Designing a nanobody against a SusC/RagA family protein

A histidine on a β-strand, one of several histidines close together, marks this site on a TonB-linked outer membrane protein of the SusC/RagA family from Marinilabiliaceae. All structures and binding outcomes here are computed, and none comes from an assay.

Target sequence: MKKALLLFAMVTFMSMSSFTGEKNNKAKATVVAKTSINGSVMDETTGETLVGVEVILEGTDLKTYTDFDGHFTFDGVSVGKYTVNAKLISYNEIKGRELKVEASTHNHIAFKMKQANK

Starting nanobody: EVQLVESGGGLVQPGGSLRLSCAASGFTFRLYIMAWFRQAPGKEREFVAESLDVDRINYGASVVGRFTMSRDDSKNTVYLQMNSLRAEDTAVYYCAALHKFDEDNEFAYWGQGTLVTVSS

Folding the sequences together gives this model.
Amino acid sequence: MKKALLLFAMVTFMSMSSFTGEKNNKAKATVVAKTSINGSVMDETTGETLVGVEVILEGTDLKTYTDFDGHFTFDGVSVGKYTVNAKLISYNEIKGRELKVEASTHNHIAFKMKQANK
Amino acid sequence: EVQLVESGGGLVQPGGSLRLSCAASGFTFRLYIMAWFRQAPGKEREFVAESLDVDRINYGASVVGRFTMSRDDSKNTVYLQMNSLRAEDTAVYYCAALHKFDEDNEFAYWGQGTLVTVSS
């Protein structure tokens, strides 16, 4: 009875030893800081802020729009390398703007958008 | 002429609090990202906090949850409330400014710094 129970508990605890990978992952995830990406968008020619610019963090589901001051934010972004795209009707799209997000540095990106010539 | 003038540094015990101020002049304040950096002896300058506007504020990982930055555009001033101070927070604290449309993302203006010492 007691030996059989102990053996069962040991097998169960041995199965729980798989948590070494989980503990490592959890410890790593606990250390990883999240931050925000802030940005500003203006008309390259006039210097005026651009409202309603669609900003996409490529490779993620994150999308936002600039406010009345031309500002945007992506919250809760993990450290890493990202590509930022910006789009507004009547303006040339900005594609492939790279940004390295780090926990110990400021994370800001400025866009100067040019009106589409036609 | 651009000027950034920090104040509020001093000697404080671990677990204590200090509030830094940075008064800015010589530029259109609302067009600038304002930031706090710090430099401890023998170390590189470290990002502490930044404000694009009154609502968009970011922090360095080493200070998040302990420091609070705020911005008052009517007074051309930013503040850094430092709580739960530790010995490793000992540094010269610098105010910095970057035009929000500068694509190089390098802070152009720097204050003289204010010394914060956290010691028993």
């Amino acid at each position: 009875m007691k030996k059989a129970l102990l053996l069962f508990a040991m097998v169960t605890f041995m199965s729980m030893s798989s948590f070494t990978g989980e503990k490592n992952n959890k410890a790593k995830a606990t250390v990883v800081a999240k931050t925000s990406i802030n940005g500003s968008v203006m008309d390259e020619t006039t210097g005026e802020t651009l409202v309603g610019v669609e900003v996409i963090l490529e490779g993620t589901d994150l999308k936002t729009y600039t406010d009345f001051d031309g500002h945007f934010t992506f919250d809760g972004v993990s450290v890493g390398k990202y590509t930022v795209n910006a789009k507004l009707i009547s303006y040339n799209e900005i594609k492939g703007r790279e940004l390295k997000v780090e926990a110990s540095t400021h994370n800001h990106i400025a866009f100067k958008m040019k009106q589409a010539n036609k | 002429e651009v000027q950034l003038v920090e104040s509020g540094g001093g000697l404080v015990q671990p677990g204590g609090s200090l509030r830094l101020s940075c008064a800015a002049s010589g530029f259109t304040f609302r067009l600038y990202i304002m930031a706090w950096f710090r430099q401890a002896p023998g170390k590189e300058r470290e990002f502490v906090a930044e404000s694009l506007d009154v609502d968009r504020i970011n922090y360095g990982a080493s200070v998040v949850g302990r420091f609070t930055m705020s911005r008052d555009d009517s007074k051309n001033t930013v503040y850094l409330q430092m709580n739960s101070l530790r010995a490793e927070d000992t540094a010269v604290y610098y105010c910095a400014a970057l035009h929000k449309f500068d694509e190089d993302n390098e802070f152009a203006y720097w204050g003289q710094g204010t010394l914060v010492t956290v010691s028993s």

Numbering is sequential along each chain, with no antibody scheme. The histidine is target H71, and its companions are target H106 and H108. Mutations are always in the binder, and each trial builds on the current lead, initially the starting design.

1. Binder L52 in CDR2 rests against target H71 and H108, while N105 in CDR3 hydrogen-bonds to target H106 and the H108 backbone. Is the L52→I, N105→D variant a stronger binder? Result: No, it is predicted to be far weaker. I52 meets target N38 instead of the histidines, and D105 bonds to H106 but loses the H108 backbone bond. Either change could be responsible.

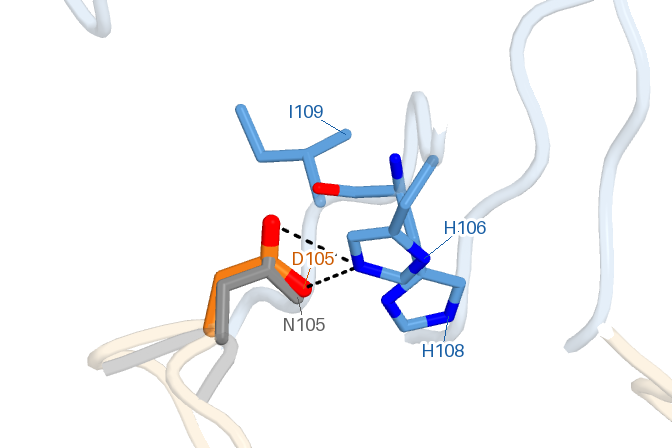
N105→D near target H106, H108 and I109, with the old side chain gray, the new one orange and target residues blue. Throughout, dashed lines are the polar contacts of just the one model drawn; the discussion ignores those that don't recur across predictions.

2. Binder Y59 grazes target A103, and K100 lies against target S40 and hydrogen-bonds to H71 and the D69 backbone. Is binding preserved with Y59→N and K100→Y? Result: No, predicted binding falls sharply, and no reliable pose emerges. A rigid aromatic ring may fit poorly at 100, though the two effects cannot be separated.

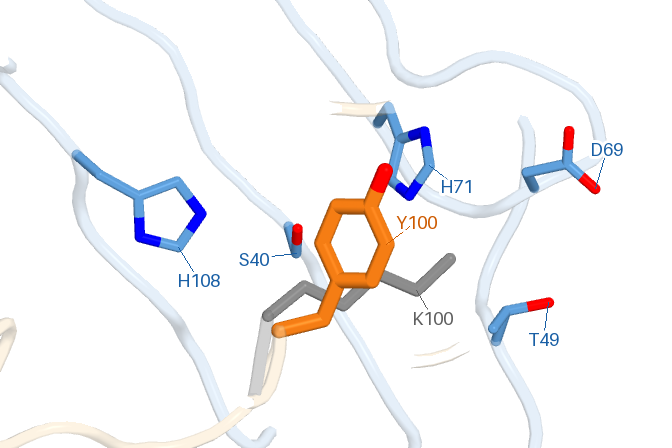
K100→Y near target S40, D69 and H71.

3. Binder L52 touches target H71 and H108, and F107 in CDR3 leans on target H106. Do L52→H and F107→N enhance affinity over the current lead? Result: No, predicted affinity is greatly diminished. The binder cannot be placed with confidence, perhaps because polar groups replace hydrophobic contacts with the histidine rings.

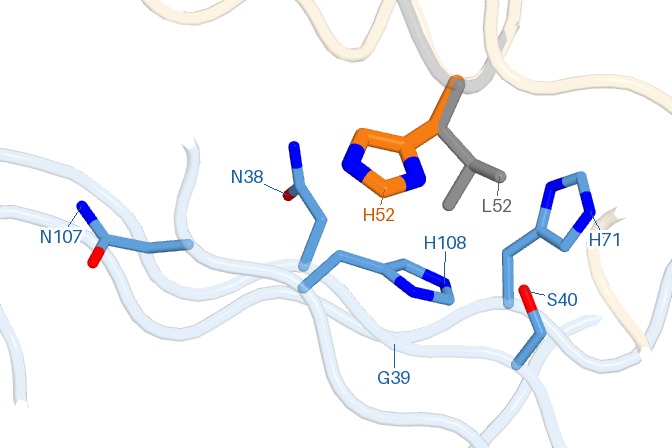
L52→H, overlaid on the earlier design's pose, near target N38, H71 and H108.

4. Binder D102 only brushes target A110, while L52 meets target H71 and H108. Does pairing L52→I with D102→S favour or disfavour binding? Result: It strongly disfavours predicted binding, and the pose is uncertain. Both isoleucine variants fare badly, which casts suspicion on branching near the backbone at 52, although neither tests it alone.

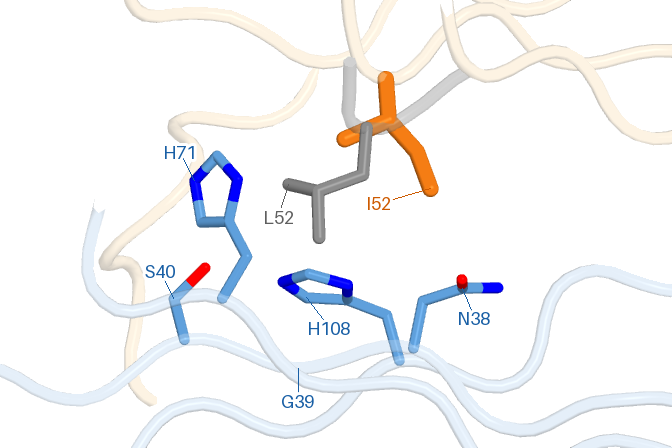
L52→I near target N38, H71 and H108.

5. Binder D53 hydrogen-bonds to target H71, F101 covers target S40, V41, M42 and T49, and E103 contacts target A110 and K112 and forms a salt bridge with target R97. Do D53→N, F101→H and E103→L make a stronger binder? Result: No, a much weaker one is predicted, with no dependable pose. Losing charges and making the ring at 101 polar could both contribute.

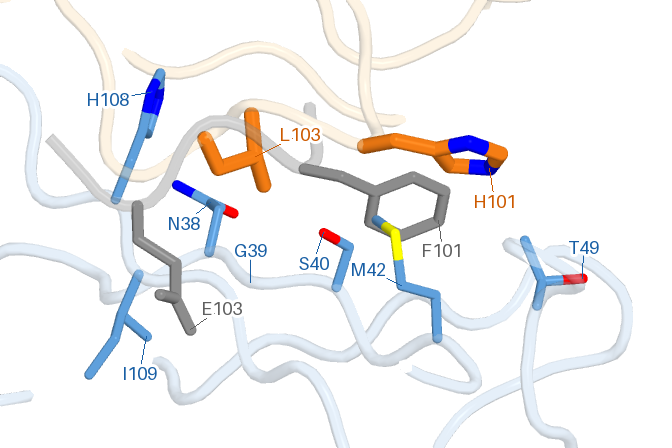
F101→H and E103→L near target S40, M42, T49 and H108.

6. Binder K100 bonds to target D69 and H71, and F107 rests on target H106. Is binding preserved with K100→D and F107→G? Result: No, it is predicted to be greatly reduced. No convincing pose forms. Glycine removes the ring beside H106 and aspartate shortens the reach at 100, so either may matter.

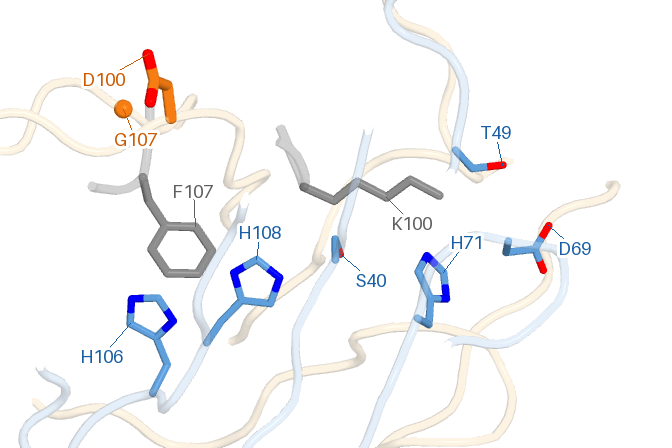
K100→D and F107→G, overlaid on the earlier design's pose, near target D69, H71 and H106.

7. Binder R56 in CDR2 forms a salt bridge with target D67, hydrogen-bonds to T73 and lies along N38, H71 and F72; binder D102 skims target A110. Do R56→W and D102→N enhance affinity over the current lead? Result: No, predicted affinity is diminished. W56 touches target S36, N38 and T73, while N102 stays peripheral. The lost salt bridge is a likely cost, since tryptophan has no charge to offer D67.

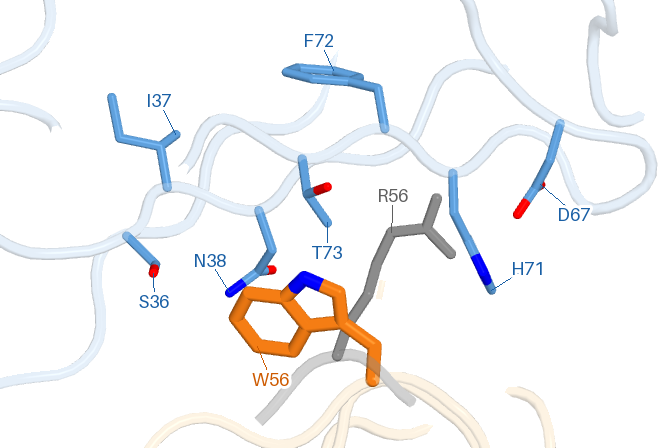
R56→W near target N38, D67, H71 and T73.

8. Binder D53 bonds to target H71, D102 lightly touches target A110, and F107 contacts target H106. Do D53→Y, D102→N and F107→E favour or disfavour binding? Result: They heavily disfavour it in the prediction. Without a trustworthy pose the cause is unclear, though two histidine partners change drastically.

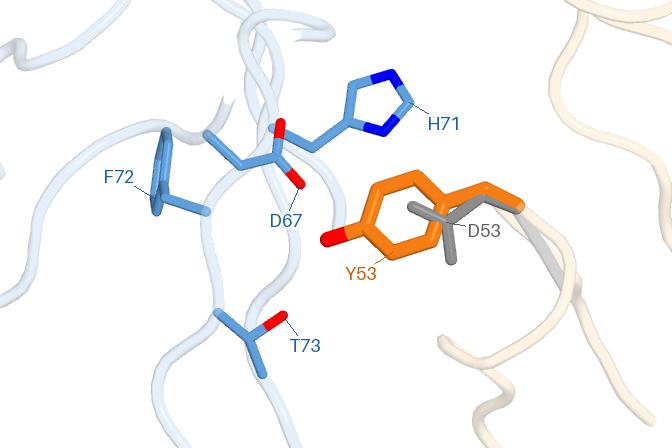
D53→Y, overlaid on the earlier design's pose, near target D67 and H71.

9. Binder R56 pairs with target D67, N58 bonds to the target S36 backbone, and F101 covers the patch around target M42. Is the R56→K, N58→K, F101→L variant a stronger binder? Result: No, it is expected to be far weaker, and its placement is unresolved. Lysine keeps the charge at 56 but lacks arginine's flat bonding group, and leucine offers less surface than phenylalanine; both may count.

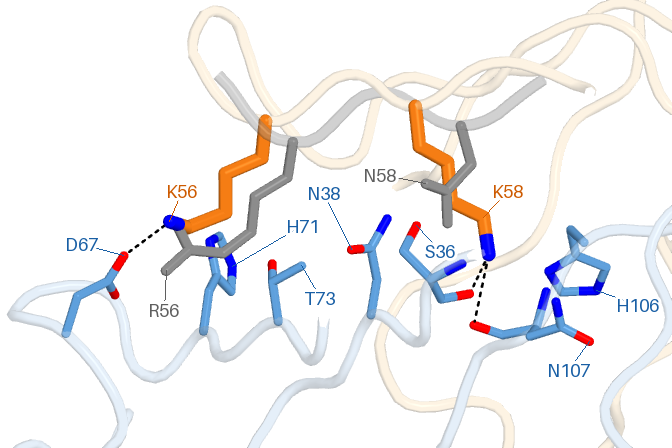
N58→K and R56→K near target S36, D67 and H71.

10. Binder L52 sits against target H71 and H108. Is binding preserved with L52→N alone? Result: No, predicted binding drops steeply, leaving no reliable pose. Asparagine is near leucine's size but polar, which suggests this spot needs a hydrophobic side chain.

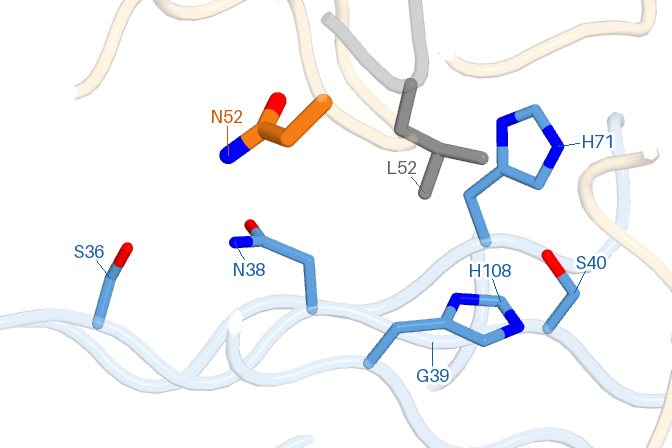
L52→N near target N38, H71 and H108.

11. Binder D53 bonds to target H71 but lies near the similarly charged target D67. Does D53→N enhance affinity over the current lead? Result: No, predicted affinity is diminished. N53 makes no lasting contact, the pose shifts, and binder R56 leaves target N38 and F72. Aspartate's bond to H71 seems to outweigh any repulsion from D67.

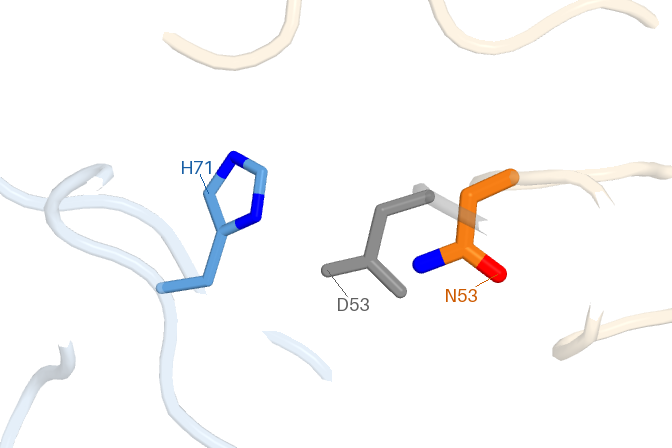
D53→N near target H71.

12. Binder N58 bonds to the target S36 backbone, and K100 to target D69 and H71. Do N58→K and K100→I favour or disfavour binding? Result: They favour predicted binding, and this variant becomes the current lead. K58 bonds to target T35 and the backbones of S36 and T105, while binder E50 loses its bond to the target N107 backbone. I100 only grazes target S40, H71, H108 and A110. The contacts do not settle which mutation helps.

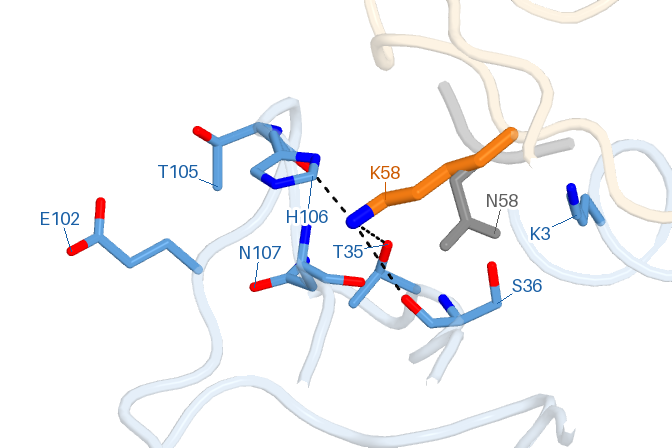
N58→K near target T35, S36 and T105.

13. In the current lead, binder L52 touches target N38, H71 and H108. Is the L52→V variant a stronger binder? Result: No, it is predicted to be much weaker, with no settled pose. Valine is hydrophobic but shorter and, like isoleucine, branches near the backbone, so leucine's shape probably matters too.

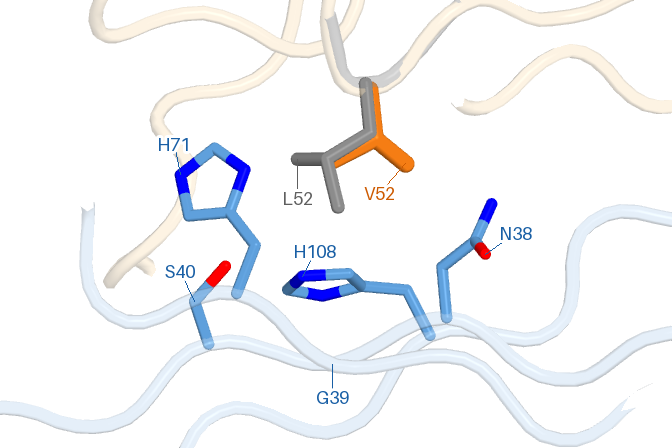
L52→V, overlaid on the earlier design's pose, near target N38, H71 and H108.

14. Binder E50 in CDR2 lies against target H106 and hydrogen-bonds to it. Is binding preserved with E50→Y? Result: No, predicted binding is severely reduced, and the pose is uncertain. Tyrosine probably crowds the site and cannot replace a carboxylate as the histidine's partner.

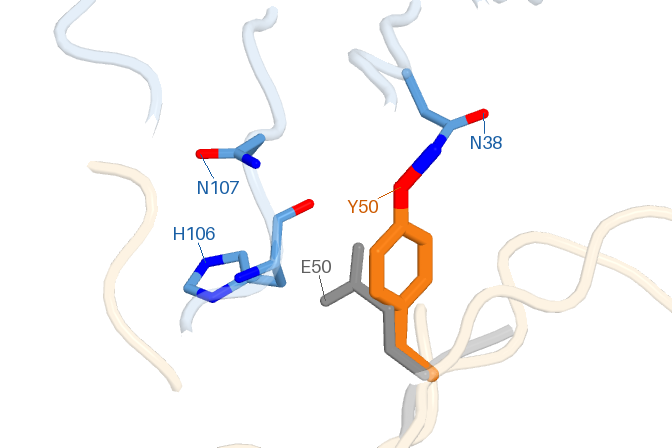
E50→Y near target N38, H106 and N107.

15. Binder K58 bonds to target T35, S36 and T105. Does the reversal K58→N enhance affinity over the current lead? Result: Yes, predicted affinity is enhanced, and this variant takes over as lead. N58 keeps only the S36 backbone bond, but binder E50 regains its bond to the target N107 backbone, which may explain the gain. K100→I is now the only difference from the start, so it accounts for the improvement in trial 12.

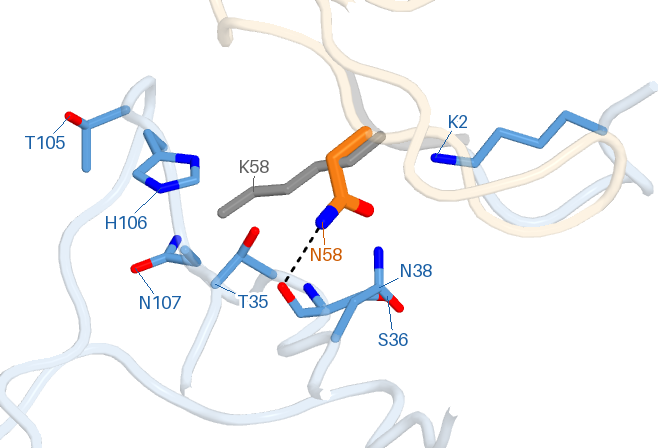
K58→N near target T35, S36, T105 and N107.

16. Binder L31 in CDR1 makes no lasting contact, L98 in CDR3 rests on target H106, and I100 touches target S40. Do L31→R, L98→V and I100→E favour or disfavour binding? Result: They favour predicted binding, and all three are carried forward. E100 hydrogen-bonds to target S40 and H71 and, through its backbone, to H108. R31 brushes target T49, D69 and H71, V98 only skims target H106, and binder I33 gains contact with H106. Glutamate plausibly suits these polar neighbours, but no mutation is isolated.

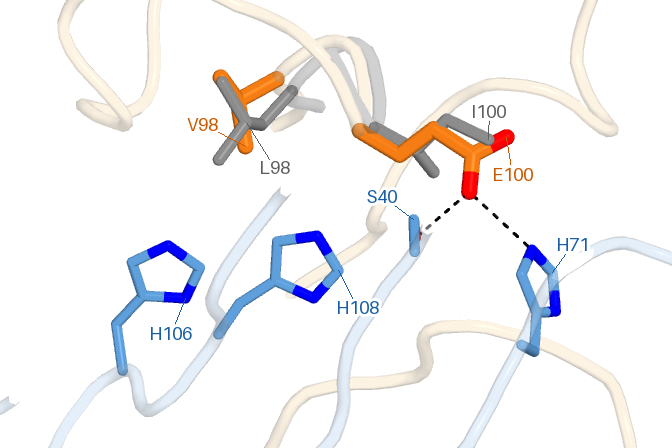
I100→E and L98→V near target S40, H71, H106 and H108.

This last variant is the best overall. It carries L31→R, L98→V and K100→E, has a confidently modelled interface, and is predicted to bind far better than the start.

Final nanobody: EVQLVESGGGLVQPGGSLRLSCAASGFTFRRYIMAWFRQAPGKEREFVAESLDVDRINYGASVVGRFTMSRDDSKNTVYLQMNSLRAEDTAVYYCAAVHEFDEDNEFAYWGQGTLVTVSS

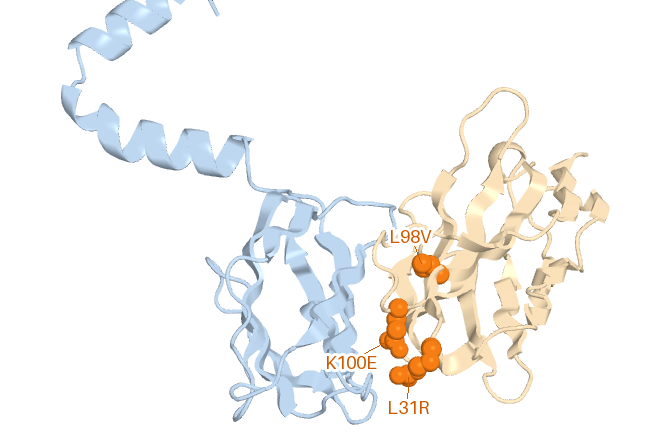
The final complex, with the target pale blue, the binder pale orange and side chains that differ from the start as orange spheres.

The predictions favour a binder that surrounds the target's histidines. Binder L52 supplies a hydrophobic side chain of suitable shape against target H71 and H108, while the acids D53 and E50 bond to target H71 and H106 respectively. Asparagine is preferred to lysine at binder 58. At 100, isoleucine does better than lysine, and glutamate features in the best design.

With less direct evidence, they favour keeping binder R56 opposite target D67, N105 bonded to target H106 and H108, and the aromatic F101 and F107 against target M42 and H106. In the final model, binder R30 also forms a salt bridge with target D69. The changes to avoid are polar or β-branched residues at 52, tyrosine at 50 and neutralising D53 with asparagine.